Our target is a pentatricopeptide repeat-containing protein from rosids. The site we are looking at is mostly helical, with some loops, and offers both nonpolar and charged side chains.

Here is the target: MKSGLKVFDEIPKWNVVAWTSLIAGYVNNDCASEAIRVFKDMESLNVEPNEITLVNVHVACARSRDLGTGKLVHSRVHQLGYDPFVSNCNPNLVLATAIFNVYVKCSNLNTARDLFDKMPKRNLVAWN

And here is our starting minibinder, 82 residues long: SMFRELMRDIAEKLIEILKEFRKKVDNDEIKELIDKIIKAAEEMLEILDKNEDEDDEKIEEIFLRILDYVIPLLLIIYTMQN

Predicted complex (target, then binder):
Amino acid sequence: MKSGLKVFDEIPKWNVVAWTSLIAGYVNNDCASEAIRVFKDMESLNVEPNEITLVNVHVACARSRDLGTGKLVHSRVHQLGYDPFVSNCNPNLVLATAIFNVYVKCSNLNTARDLFDKMPKRNLVAWN
Amino acid sequence: SMFRELMRDIAEKLIEILKEFRKKVDNDEIKELIDKIIKAAEEMLEILDKNEDEDDEKIEEIFLRILDYVIPLLLIIYTMQN
Repeated sequence: MKSGLKVFDEIPKWNVVAWTSLIAGYVNNDCASEAIRVFKDMESLNVEPNEITLVNVHVACARSRDLGTGKLVHSRVHQLGYDPFVSNCNPNLVLATAIFNVYVKCSNLNTARDLFDKMPKRNLVAWN
Repeated sequence: SMFRELMRDIAEKLIEILKEFRKKVDNDEIKELIDKIIKAAEEMLEILDKNEDEDDEKIEEIFLRILDYVIPLLLIIYTMQN
């Protein structure tokens, strides 16, 4: 059994890759609530999430049917400049799908429809 | 209903896009995921075509299965690009 705070005490400067791997591990083991809690810890320690982090947290929010957290993380995606639905840069389709899935699974169908209509369809067809 | 219209639009778009994408792909793991998504989307369209009132739970179950294949597919593609 792993001590609750022992890992943080021993590795106080975990980088984004280490945090993201832990979050992904919880998602892959059906521990969505733990993944969300680890993400909140990551941010409280001022470690900036990357796009892979944000995908995994959205998967966790969708599985938990946690619309409130899902909306907060979507807002965070926007603040970080990653929002695939509003940027004209090369949009991350994985992230777009993960965000969309939260709204569908949480039965926010008006938002889900709006996001579906804004889905970056050119990247799917072009495949880059 | 709005739910069923959204599900139909998703299924039709996925089939259209993934059939085209499949032609460009050499990777067997990607092809297998594409085939599973197309099969599930076609199953959804059959249910939508036949009976509206009884089958929303089935449609929801198929949609969850579609997403269980779509997200890994997109992650594999994303990691191959990076």

The structures and binding effects, however plausible, are predictions rather than measurements. Each step changes the best binder so far, which we call the baseline.

## Step 1: L74I+L75I

For L74I+L75I, the prediction is a loss of affinity. Two leucines in binder helix 3 become their beta-branched isomers. Neither version docks convincingly, so contacts cannot tell us why. We keep the starting design.

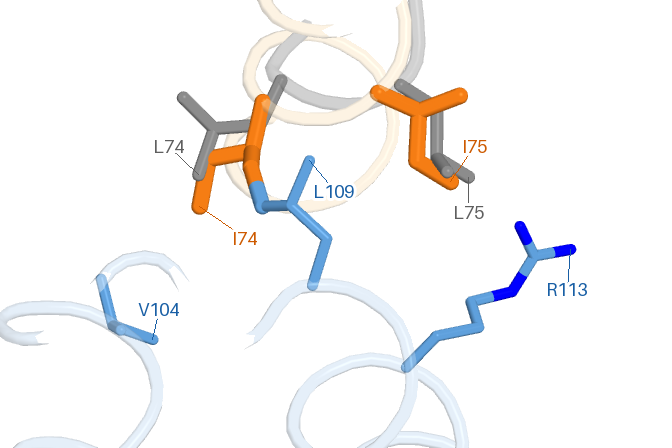
L74I+L75I near target V104, L109 and R113, with the old binder overlaid on the new pose, old side chains gray, new ones orange and target residues blue. Only one of the repeated predictions is pictured each time, with dashes for its possible hydrogen bonds; the text counts only contacts that most of the models share.

## Step 2: F3M+I17E

The F3M+I17E variant is predicted to bind more tightly. We now have a credible pose, with helix 1 placing M3 against target L109 and E17 against target N123. Either change could be responsible, and both enter the baseline.

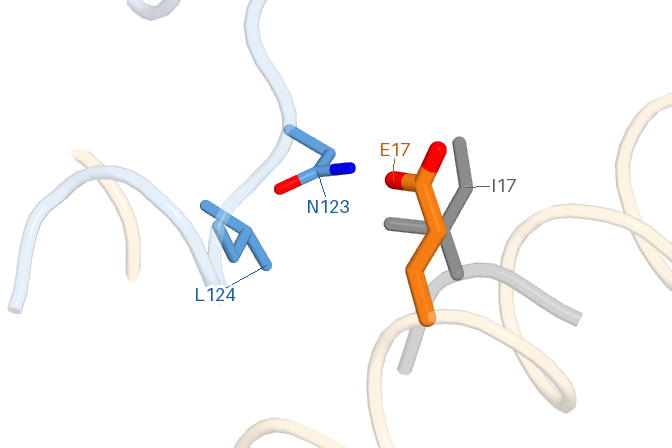
I17E with target N123 and L124.

## Step 3: Y78Q

When we introduce Y78Q, modelled binding weakens. This helix 3 tyrosine hydrogen-bonds to target E51 and rests against I52 and V94. With glutamine, the pose becomes uncertain, suggesting that the ring helps seat the binder. Tyrosine stays.

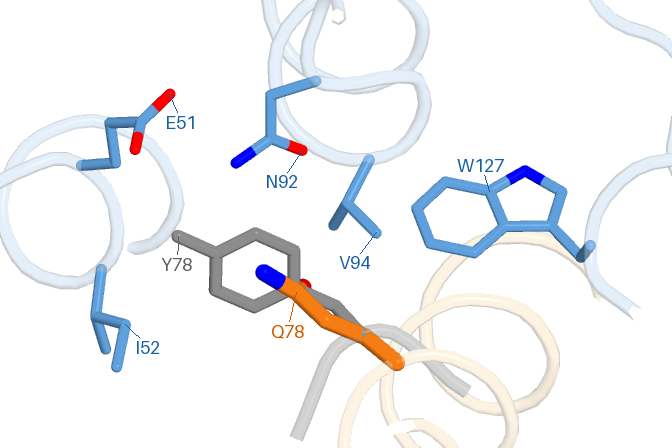
Y78Q with target E51, I52, N92 and V94.

## Step 4: L64G

With L64G, the computed interface is far better. Leucine in helix 3 lies against target K105, which glycine only grazes, and binder I77 loses target W127. Those losses don't explain the gain, though removing bulk may let the helix settle more comfortably. We carry G64 forward.

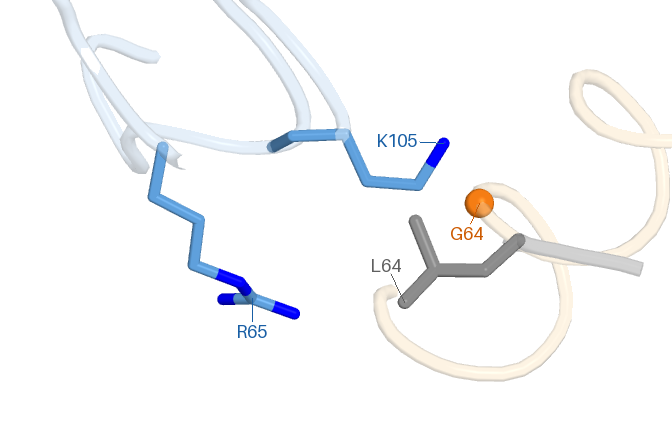
L64G with target R65 and K105.

## Step 5: Y78Q

On this new baseline, Y78Q comes out far behind in predicted affinity. Tyrosine packs against target I52 and V94, whereas glutamine merely brushes N92 and V94. The binder moves, and its L67 leaves target V104. In both backgrounds, an amide seems a poor substitute for the ring, so we keep Y78.

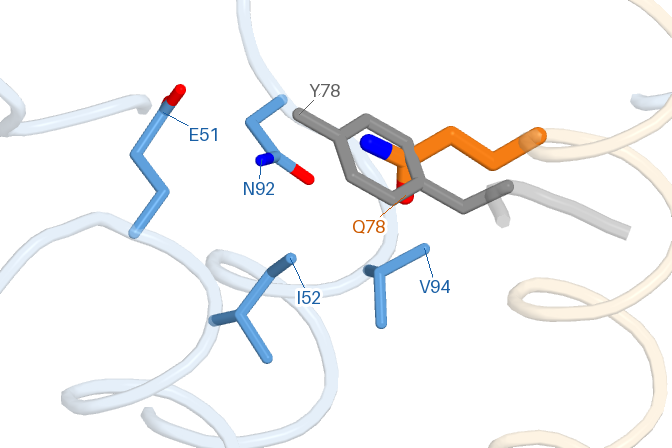
Y78Q beside target E51, I52, N92 and V94.

## Step 6: I71Q+T79V

For I71Q+T79V, both in helix 3, the prediction is a large loss of affinity. Binder I71 sits against target T97, A98 and N101; glutamine meets V59 instead, in a shifted pose. Helix 1 gains contacts, but binder L67 and L75 lose packing.

Position 79 has no lasting contact either way, so I suspect the polar glutamine, though we haven't isolated it. We keep neither change.

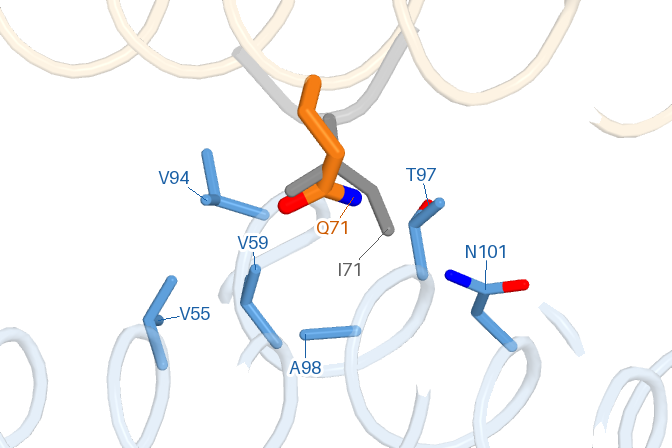
I71Q with target V59, T97, A98 and N101.

## Step 7: L74V

The L74V variant is expected to bind far less tightly. Leucine in helix 3 spans target L93, V94 and T97, while valine reaches only V94. The pose shifts, and a new salt bridge from binder D9 to target R113 doesn't compensate. Both side chains are nonpolar, so reach or shape probably matters. Leucine stays.

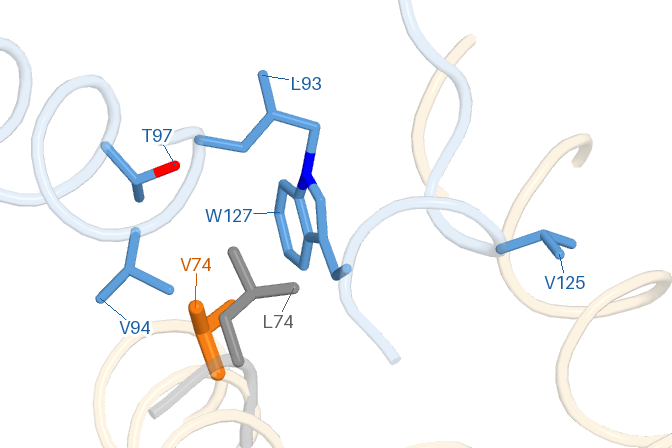
L74V with target L93, V94 and T97.

## Step 8: K13W+G64Y+V70L+I71Q

When we introduce K13W+G64Y+V70L+I71Q, predicted binding weakens. In helix 1, W13 reaches target F116, M119 and K121, where lysine had no stable partner. In helix 3, Y64 meets target V104 and K105, and L70 firms up a faint contact with T97. Binder Q71 hydrogen-bonds to the target backbone at V94 and A98.

However, the pose shifts, position 71 leaves target T97 and N101, and binder L75 leaves target V55. Added contacts need not mean a better fit. We can't single out one change, and we drop them all.

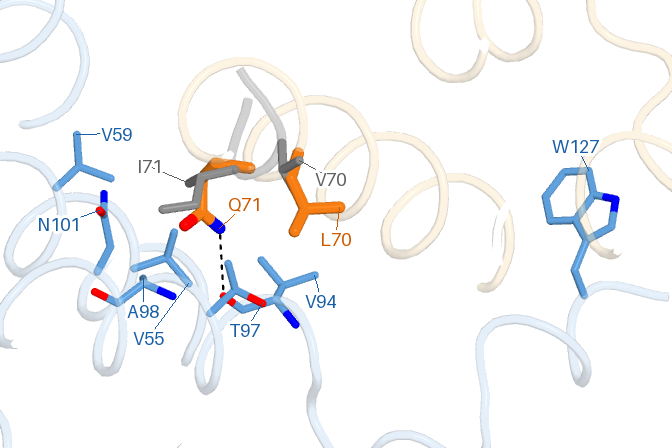
I71Q+V70L with target V59, V94, T97 and A98.

## Step 9: F63I

With F63I, the computed interface is worse. The helix 3 phenylalanine packs against target F100, while isoleucine only skims V104. Losing the contact between two aromatic rings is a plausible cost, and we retain F63.

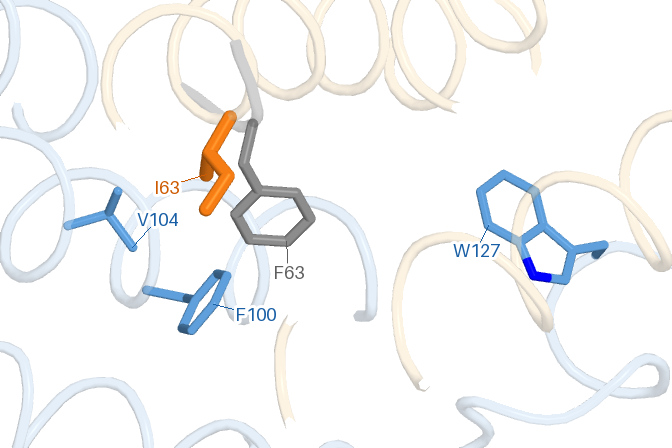
F63I with target F100 and V104.

## Step 10: L67I

In predicted affinity, L67I comes out ahead. Leucine in helix 3 contacts target F100, N101 and V104; isoleucine keeps only N101. As the binder repositions, its M2 gains target L109 and N110, and its D9 forms a salt bridge with target R113.

Meanwhile, binder F63 and I71 lose target F100 and T97 respectively, and binder D68 loses its salt bridge to target K105. Perhaps better seating of helix 1 outweighs all that. I67 joins the baseline.

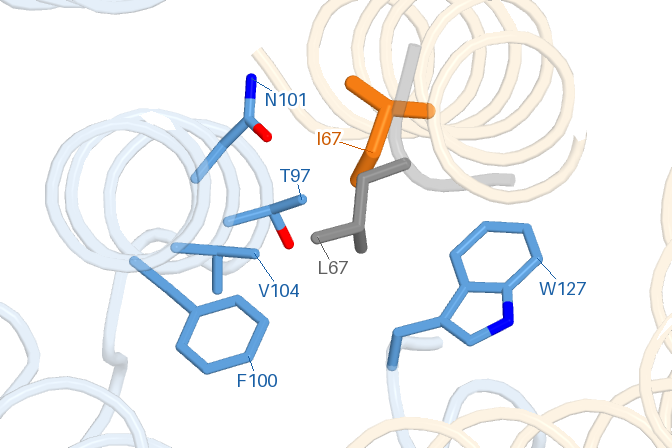
L67I with target F100, N101 and V104.

## Step 11: I10V+K13R+V70M+T79A

For I10V+K13R+V70M+T79A, the prediction is a gain of affinity. In helix 1, V10 preserves packing against target F100 and F116. Where lysine touched only F116, R13 lies along target F116, M119 and K121 and hydrogen-bonds to the backbone of the first two. Arginine's guanidinium group is well suited to backbone carbonyls.

In helix 3, position 70 still grazes target T97, and position 79 still lacks a partner. Binder L6 and F63 gain target F100, and I71 gains target V94, though F63 leaves K105. Arginine is a tempting explanation, but credit belongs to the whole set, which we carry forward.

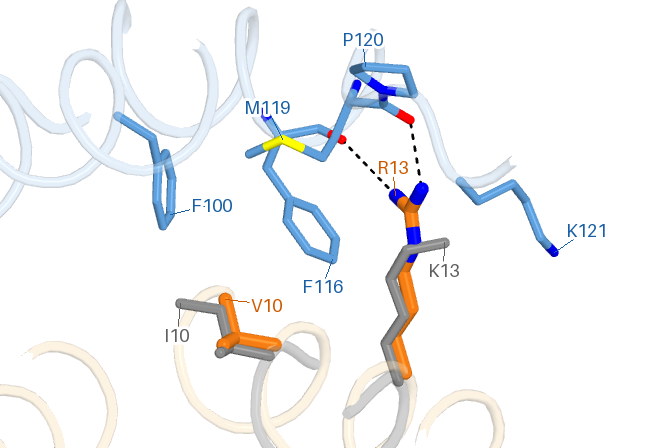
K13R+I10V with target F100, F116, M119 and K121.

## Step 12: L18P

The L18P variant is predicted to bind about as tightly as the baseline. This helix 1 position trades a glancing contact with target L124 for packing against W127. Binder R13 loses its backbone hydrogen bonds, and F21 leaves target L124. Since proline also tends to disrupt helices, the tie is hard to explain. We keep leucine.

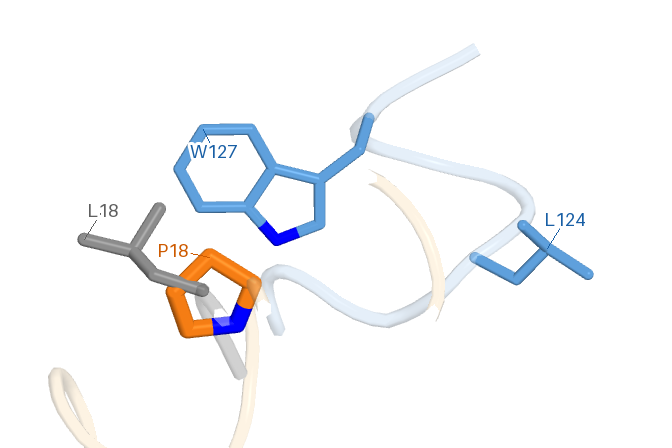
L18P with target L124 and W127.

## Step 13: K24N

When we introduce K24N, modelled binding is essentially unchanged. The shorter asparagine in helix 1 gives up lysine's contact with target N128, and binder Q81 leaves target W127. These contacts appear dispensable. The baseline stands.

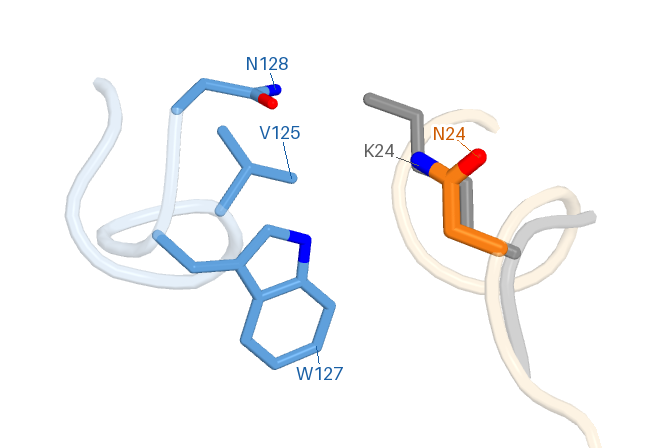
K24N with target V125, W127 and N128.

## Step 14: R13Q+K24R+L74V+M80L

With R13Q+K24R+L74V+M80L, the computed interface is far worse. In helix 1, Q13 loses arginine's hydrogen bonds and only brushes target F116 and K121, while R24 leaves target N128 and grazes V125. In helix 3, V74 again reaches only target V94, and L80 loses methionine's contact with target W127.

L74V was very costly alone, so we cannot say how much the others add. None is kept.

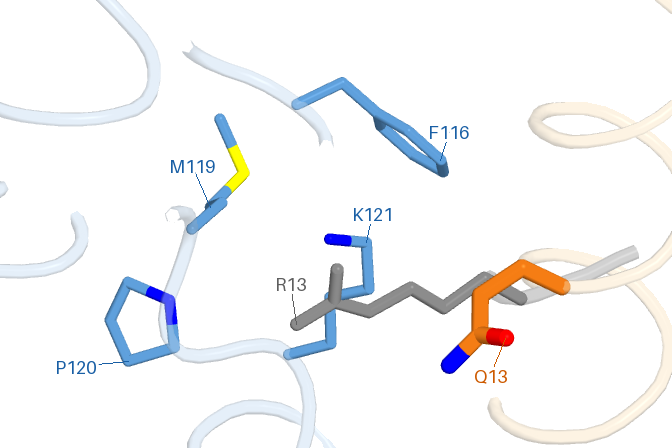
R13Q with target F116, M119 and K121.

## Step 15: K24L+L74K+L75T+M80L

In predicted affinity, K24L+L74K+L75T+M80L comes out behind. Binder K74 forms a salt bridge with target E51 and contacts I52 and V94, but abandons L93 and T97. Binder T75 gives up target V94 for a light touch on I52, L24 trades target N128 for L124, and L80 loses target W127.

The pose shifts too, separating binder R13 from target M119. The new charge pair apparently cannot repay these combined losses, and the baseline holds.

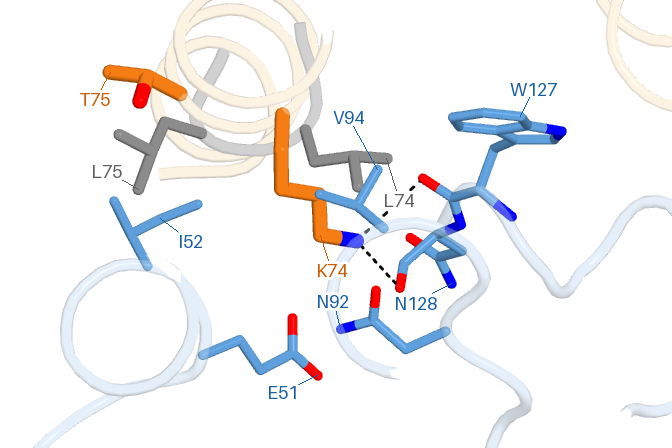
L74K+L75T near target E51, I52 and V94, with the old binder overlaid on the new pose.

## Step 16: M2T

For M2T, the prediction is little change in affinity. At the start of helix 1, threonine keeps target L109 but loses N110. Binder L18 gains target L124, while Q81 loses target W127. A smaller, polar residue seems tolerable here, but we keep methionine.

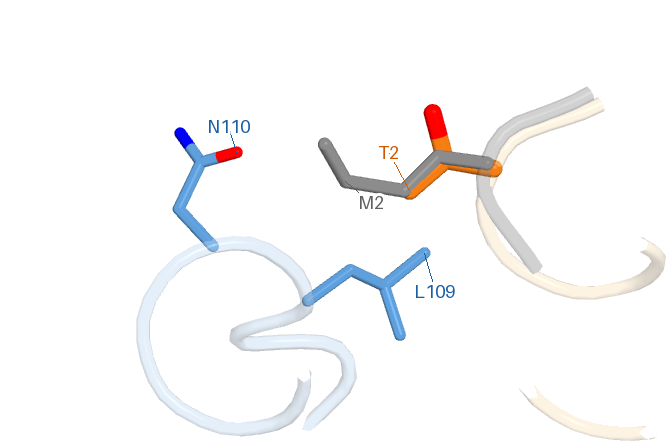
M2T with target L109 and N110.

## What the target wants

Our best design comes from step 11 and carries F3M+I10V+K13R+I17E+L64G+L67I+V70M+T79A. It has a confidently modelled interface and is predicted to bind far better than the start.

Here is its sequence: SMMRELMRDVAERLIEELKEFRKKVDNDEIKELIDKIIKAAEEMLEILDKNEDEDDEKIEEIFGRIIDYMIPLLLIIYAMQN

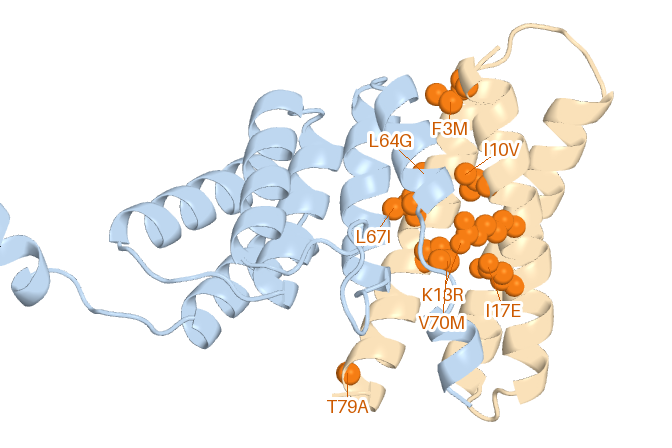
The final complex, with the target pale blue, the binder pale orange and side chains that differ from the start as orange spheres.

The predictions favor a largely nonpolar face built from two binder helices. Our clearest evidence is in helix 3: an aromatic F63 against target F100, tiny glycine at 64, isoleucine at 67, leucine at 74 spanning target L93, V94 and T97, and tyrosine at 78 beside target E51 and I52. Nonpolar I71 and L75 also seem preferred, though we only see them changed alongside others.

In helix 1, the evidence comes from contacts and grouped changes. The favored model places M3 against target L109, and nonpolar L6 and V10 against target F100 and F116. Acidic D9 pairs with target R113, and R13 donates hydrogen bonds to the target backbone. Binder positions 2, 18 and 24 look more forgiving.

Finally, the predictions argue against removing the rings at 63 and 78, shortening 74 or restoring bulk at 64. More tentatively, they discourage polar side chains at 71, 74 and 75, even when a new hydrogen bond or salt bridge is on offer.